The target is a protein from Rhodobacterales annotated as an antibiotic biosynthesis monooxygenase, possibly one domain of a longer chain. The binder is an 85-residue helical miniprotein.

Target sequence: MIVRIWQGWTTHENADAYEHLLTTKIIPAILAKEIPGLLDVEVFRRETEDETEFMTKYSFDKMDSVKLMAGGDPEKSFVPEEAQRVLKRFETFARHFEKKY

Starting binder: SEELARYLRELFEFLAEKGDREVNREFIRLYMEVRRAKSPEEKRRAAERLAEFFLRWLDSIDVSEEEYERYRRIALAFFEKLLSS

Here is the predicted structure of the unmutated complex.
Amino acid sequence: MIVRIWQGWTTHENADAYEHLLTTKIIPAILAKEIPGLLDVEVFRRETEDETEFMTKYSFDKMDSVKLMAGGDPEKSFVPEEAQRVLKRFETFARHFEKKY
Amino acid sequence: SEELARYLRELFEFLAEKGDREVNREFIRLYMEVRRAKSPEEKRRAAERLAEFFLRWLDSIDVSEEEYERYRRIALAFFEKLLSS
């Protein structure tokens, strides 16, 4: 099993707006594509001193399935323009890990 | 299938309009259980849990009779298609 991890950061003030956008629009739009081999999606949030951190974790059966979602360069992230308006900063890449346990 | 994708988009759009963070998260969690199912029986049980959750939620919210009937019908068609695919 492959997990795809991406991180983004908001100001504390924009955190709830981004979380709402992520959970009600961004993730649902991905799920509605019915990408073969996509098995799970999880969202994580924590407050730091100056920012709210978000991490998304997509679980796939294999790397080929990741490529169906991510396209030709699976390590490149896609961050919708609407999300960019509420994010302070974000990763332009995503990391892939093989789940061992 | 394109039919499943269309139903799913309609249900997600409705959840975004009428639901909240917890309802949306639970719908997604239950849908992903269907995706992870490894046997026809496991898939049936997961789809039944998803259907039961959505229909109970639909019964709990304040919507017009027309809206209620529309989304009840879309949900039942979606769940039937999930089981046949």

The site runs along the target's helical stretch from D16 to K33, through a loop from E34 to L38, and onto a strand at L39 to V41. It mixes hydrophobic side chains, such as P28 and L31, with acidic ones, such as E19 and D40.

Every structure and outcome here is computed rather than measured, with binding judged from models of the complex. Each variant makes one change to the template, meaning the best design so far.

## Variant 1: I28K

Binder I28, on helix 2, rests against the target's L31. What happens when a lysine takes its place?

Result: The variant scores level with the template, which stays. Lysine gives up the L31 contact but forms a salt bridge with target D40 and a hydrogen bond to the backbone of V41. The polar gains may offset the lost packing.

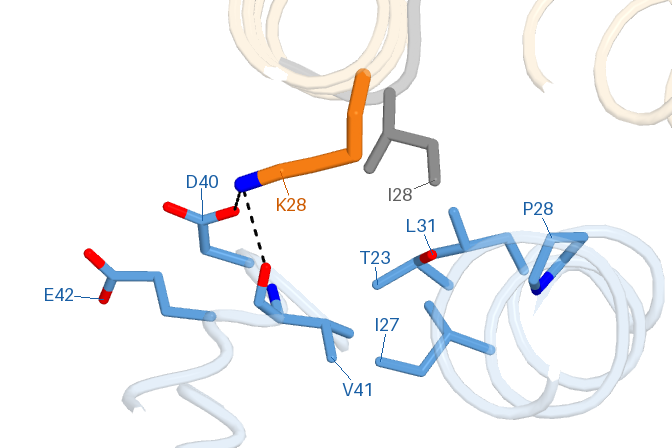
Binder change I28K near target L31, D40 and V41, with the old side chain in gray, the new one in orange and target residues in blue. Throughout, dashed lines are the polar contacts of just the one model drawn; some don't hold up in repeat predictions, and the text doesn't count them.

## Variant 2: M32R

Binder M32 lies across target L31, L38, L39 and D40. How does arginine fare among these leucines and their acidic neighbor?

Result: It comes out far behind, and the prediction cannot place the binder reliably. There are no trustworthy new contacts to read, but a charged group probably suits this largely hydrophobic patch poorly.

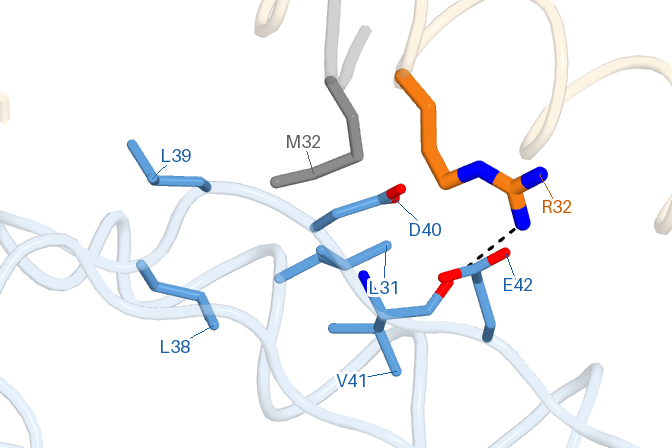
M32R with target L31, L38, L39 and D40.

## Variant 3: R35K

Binder R35 hydrogen bonds to the backbone of the target's loop at I35 and L38. Can lysine do the same job?

Result: The prediction is about even, so arginine stays. Lysine keeps only the bond to I35. Meanwhile binder Y31 gains a hydrogen bond to target E34, and binder S1 loses its own. The loop appears to accept either basic side chain.

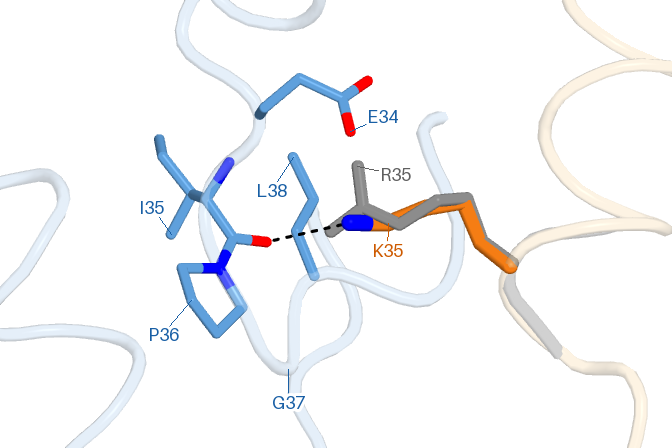
R35K beside the target loop from E34 to L38.

## Variant 4: R36V

Binder R36 touches target L39, hydrogen bonds to its backbone and forms a salt bridge with D40. What does a short, hydrophobic valine do here?

Result: The variant scores below the template. Valine still touches L39 but can make neither polar interaction, which is the likely cost. Binder R25 picks up target D40 and the V41 backbone, while binder M32 loses target L31.

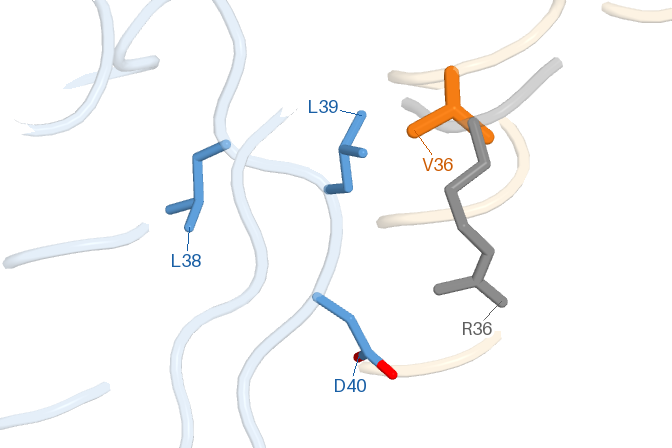
R36V with target L38, L39 and D40.

## Variant 5: Y31T

Binder Y31 only grazes target L31 and E34. Does it matter if it shrinks to threonine?

Result: The variant falls far behind, with no dependable model of the complex. Such light contacts do not explain the drop. Threonine is small and branched near the backbone, so it may support helix 2 or its packing less well.

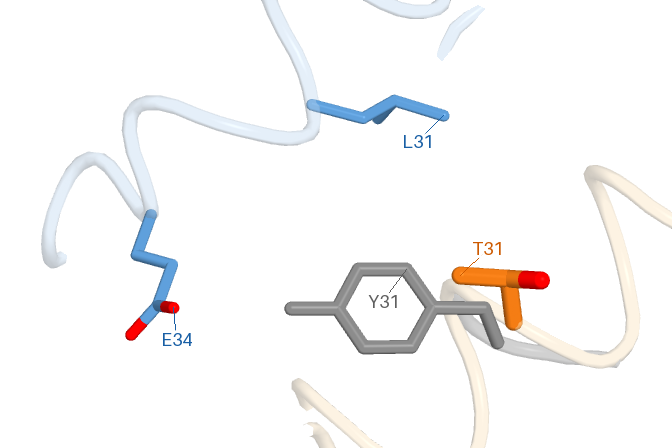
Y31T with target L31 and E34.

## Variant 6: A5S

Binder A5, near the start of helix 1, makes a backbone hydrogen bond to target E34. What does adding a hydroxyl do?

Result: A5S comes out ahead in the prediction and becomes the template. Serine hydrogen bonds to the backbone of target A32, plausibly securing the end of the target helix with little added bulk. Elsewhere, binder R21 no longer sits close to the like-charged target R45, which may also help.

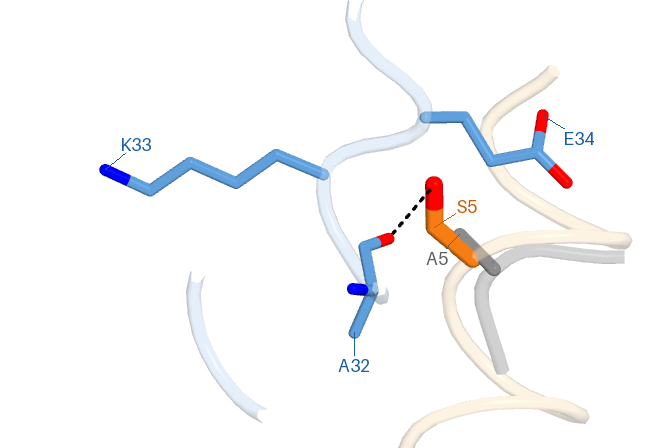
A5S with target A32, K33 and E34.

## Variant 7: N24V

In the current template, binder N24 hydrogen bonds to the backbone of target T23. How does valine, which has no polar group, compare?

Result: Valine scores above the template and is carried forward alongside A5S. It nestles against target T24, and binder R21 gains contact with target H20. Threonine offers a methyl group as well as a hydroxyl, so nonpolar packing may be worth more here than the lost bond.

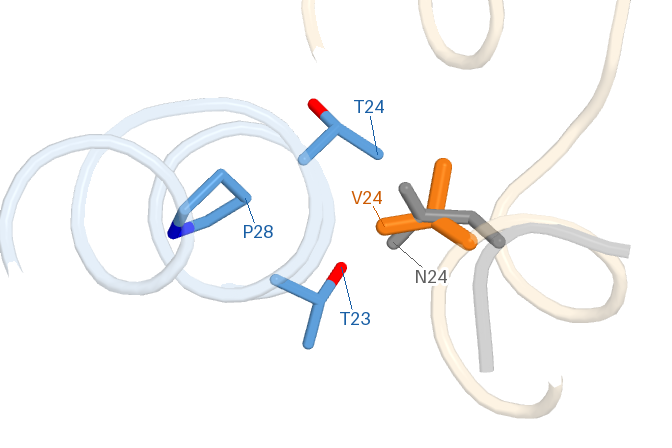
N24V with target T23, T24 and P28.

## Variant 8: I28Q

Binder I28 still leans on target L31. How does glutamine, polar but uncharged, fare?

Result: The prediction puts it far behind. Glutamine keeps the L31 contact and hydrogen bonds to the target's V41 backbone, while binder L8 loses target E34 and binder R21 loses target H20. The contacts hardly explain so large a drop. Perhaps glutamine offers neither isoleucine's hydrophobic surface nor lysine's compensating salt bridge.

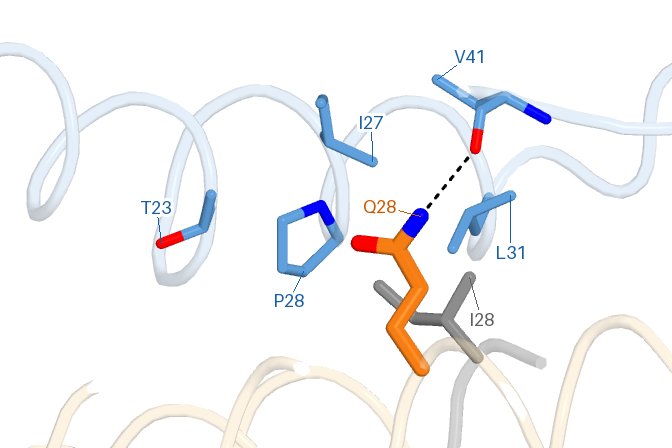
I28Q with target P28, L31 and V41.

## Variant 9: R36K

Binder R36 engages both target L39 and D40. What if it becomes the other long, positive residue, lysine?

Result: The two score about the same, and the template is unchanged. Lysine loses the backbone bond to L39 but lies against both target residues and keeps the salt bridge. Set beside valine, this suggests that the charge matters more than that hydrogen bond.

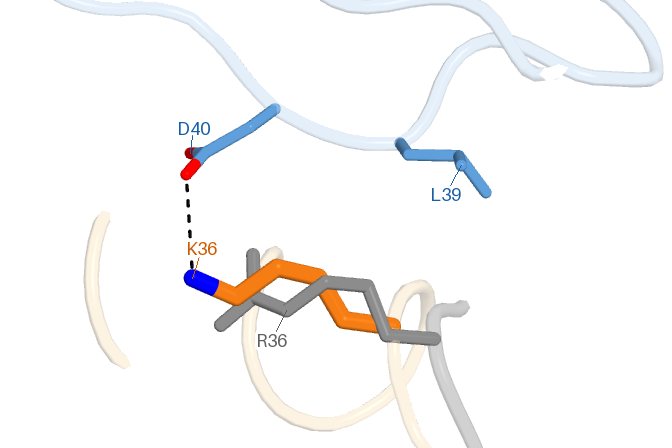
R36K with target L39 and D40.

## Variant 10: R21K

Binder R21, early in helix 2, pairs with target E19 and touches H20. Is lysine any different?

Result: The prediction barely moves, so R21 remains. Lysine keeps the salt bridge with E19 and lets go of H20, a contact that seems to add little by itself.

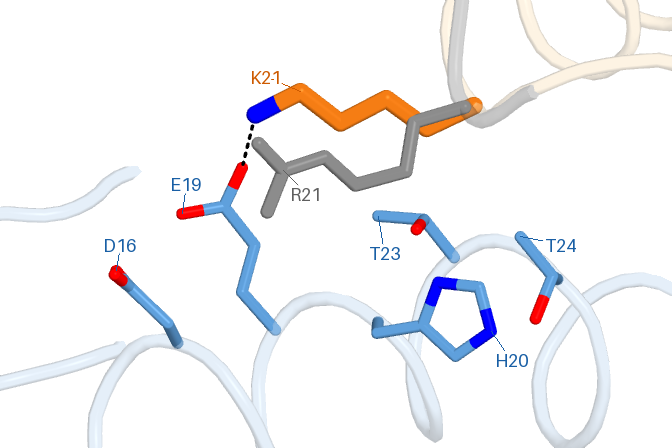
R21K with target E19, H20 and T23.

## Variant 11: R36Y

Binder R36 combines a salt bridge to target D40 with packing and a backbone bond at L39. What does tyrosine, with its ring and hydroxyl, make of this spot?

Result: It scores far below the template. Tyrosine touches L39 and hydrogen bonds to the target backbone at both L38 and L39, but the salt bridge is gone. Backbone bonds apparently cannot replace the charge pairing, though the contacts leave unclear why the drop is larger than with valine.

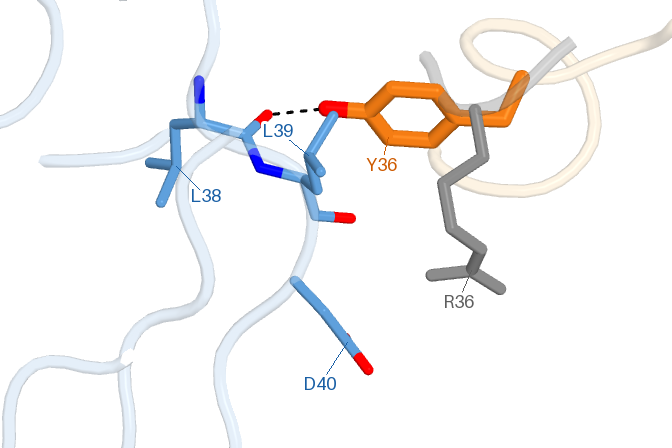
R36Y with target L38, L39 and D40.

## Variant 12: R25K

Binder R25 makes no consistent contact with the target in this template. Does swapping it for lysine register?

Result: R25K comes out ahead and joins A5S and N24V in the template. Lysine settles against target T23, and binder R21 and V24 now reach T23 too. With the charge unchanged, the likely gain is a closer fit between the start of helix 2 and the target helix.

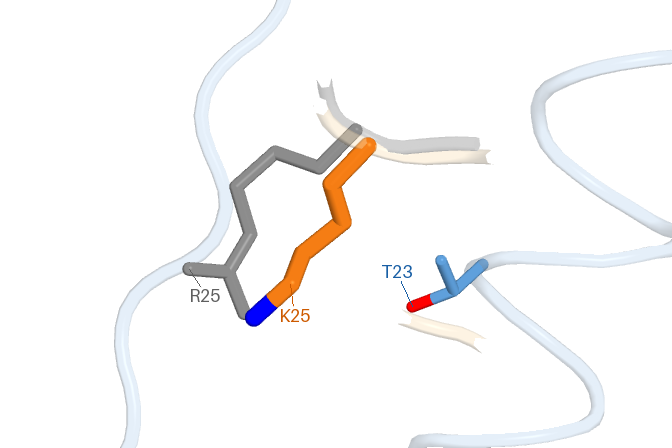
R25K with target T23.

## Variant 13: R9K

Binder R9, on helix 1, just brushes target A32. What does the same arginine-to-lysine swap do here?

Result: The variant scores on a par with the template and is not kept. Lysine brushes A32 just as lightly, so this position at the rim seems indifferent between the two.

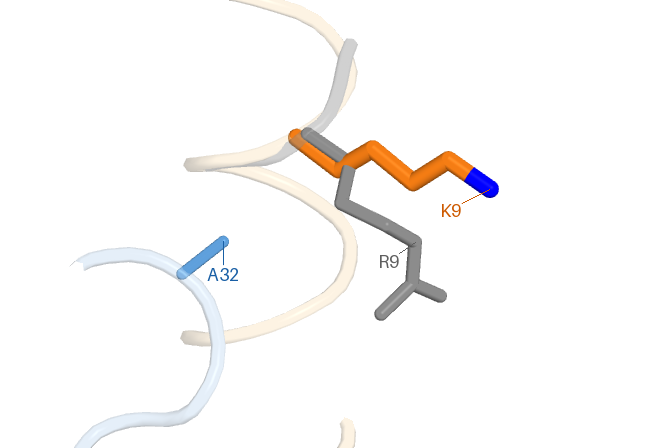
R9K with target A32.

## Variant 14: R36E

Binder R36 sits against target L39 with its positive charge paired to D40. What follows when glutamate reverses that charge?

Result: The variant lands far behind in the prediction. The L39 interactions vanish, and glutamate puts a negative charge beside D40. Neighboring binder M32 also loses target L38. Repulsion probably adds to the cost of the missing salt bridge.

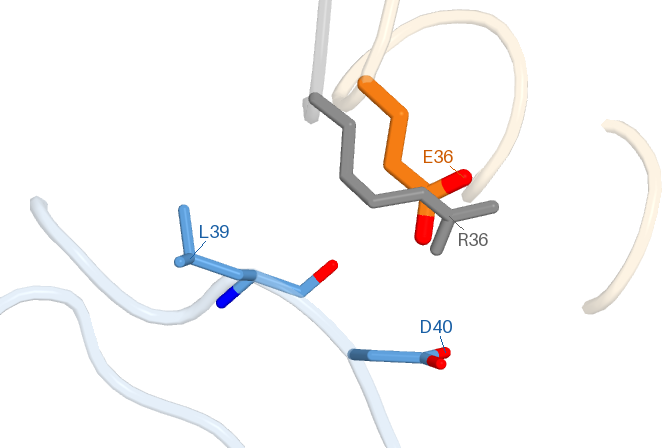
R36E with target L39 and D40.

## Variant 15: Y31L

Binder Y31 makes only glancing contact with target L31 and E34. How does leucine do in its place?

Result: It comes out level, and tyrosine stays. The new leucine presses against target L31, while binder M32 loses target L38 and L39. Given the threonine result, this position may need a sizable hydrophobic side chain, though not necessarily a ring.

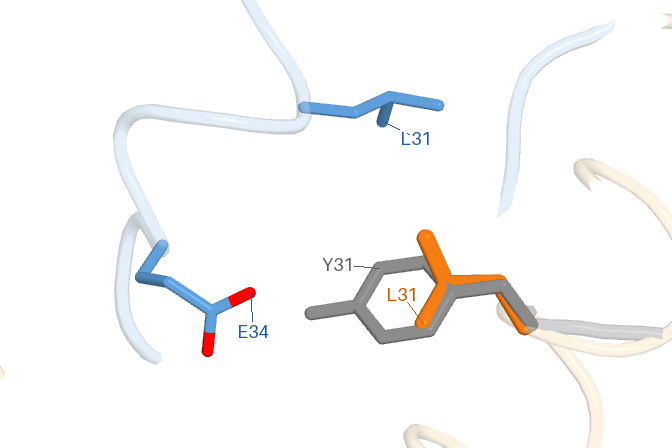
Binder change Y31L with target L31 and E34.

## Variant 16: A16G

Binder A16, late in helix 1, is only just in touch with target T24. What happens when glycine removes its methyl group?

Result: There is no real shift in the prediction, so alanine is retained. Glycine makes no lasting contact with the target, suggesting that the methyl contributes little to the interface.

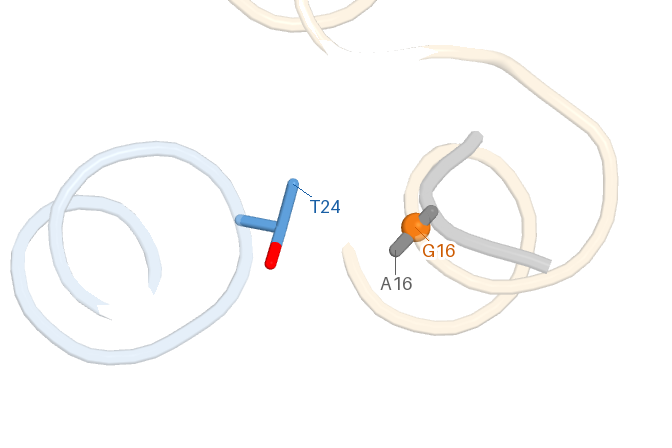
A16G with target T24.

## Variant 17: D20P

Binder D20 sits in the loop between helices 1 and 2, without a regular partner on the target. What does a rigid proline do there?

Result: The variant ties with the template and is set aside. Proline also stays clear of the target. The salt bridge to target E19 passes from binder R21 to K25, hinting that either can supply the charge.

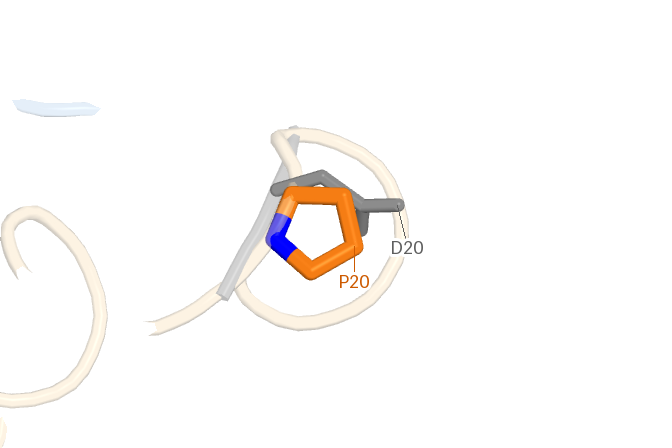
D20P, with no target residue close enough to be drawn.

## Variant 18: F12Y

Binder F12, on helix 1, covers target P28 and L31. What is the effect of a hydroxyl on its ring?

Result: F12Y scores far below the template, and the binder's position on the target becomes uncertain. The reason can only be inferred: this nonpolar patch may offer the hydroxyl neither room nor a hydrogen-bonding partner.

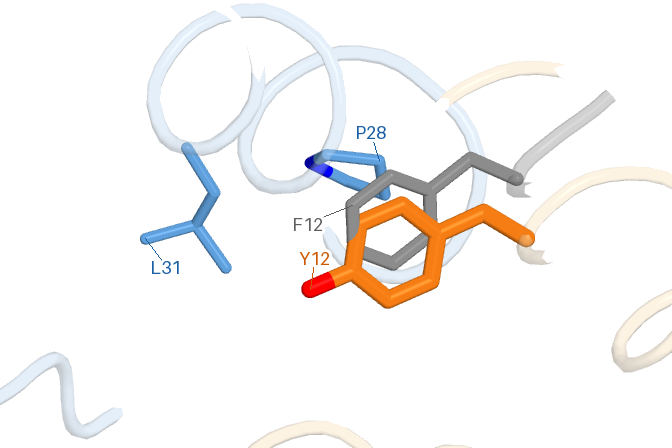
F12Y with target P28 and L31.

## What this target wants

The best design is A5S+N24V+R25K. It comes out far ahead of the starting binder in the prediction, and its interface is modelled with confidence.

Final binder: SEELSRYLRELFEFLAEKGDREVVKEFIRLYMEVRRAKSPEEKRRAAERLAEFFLRWLDSIDVSEEEYERYRRIALAFFEKLLSS

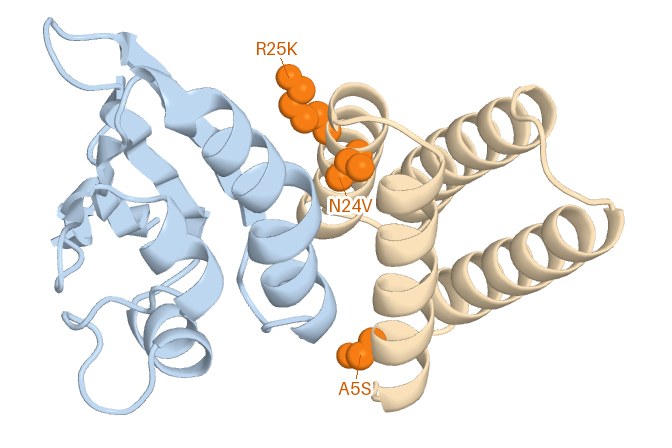
The whole final complex, with the target in pale blue, the binder in pale orange and the side chains that differ from the start as orange spheres.

The predictions favor a hydrophobic center around target L31, covered by binder F12, I28 and M32. Avoid tyrosine at binder position 12, glutamine at 28 and arginine at 32. Lysine is tolerated at 28, where it reaches target D40. Neighboring binder position 31 accepts tyrosine or leucine, but not threonine.

Around that center, the models favor positive charge. Binder position 36 needs arginine or lysine opposite target D40: valine scores lower, and tyrosine and glutamate far lower. Either basic residue also serves at binder position 21, facing target E19, and at 35, bonding to the target's loop backbone.

The predicted gains come from modest changes at the two ends of the target's helical stretch. At one end, serine at binder position 5 bonds to the backbone of target A32. At the other, valine at binder position 24 and lysine at 25 fit against target T23, with the valine also covering T24.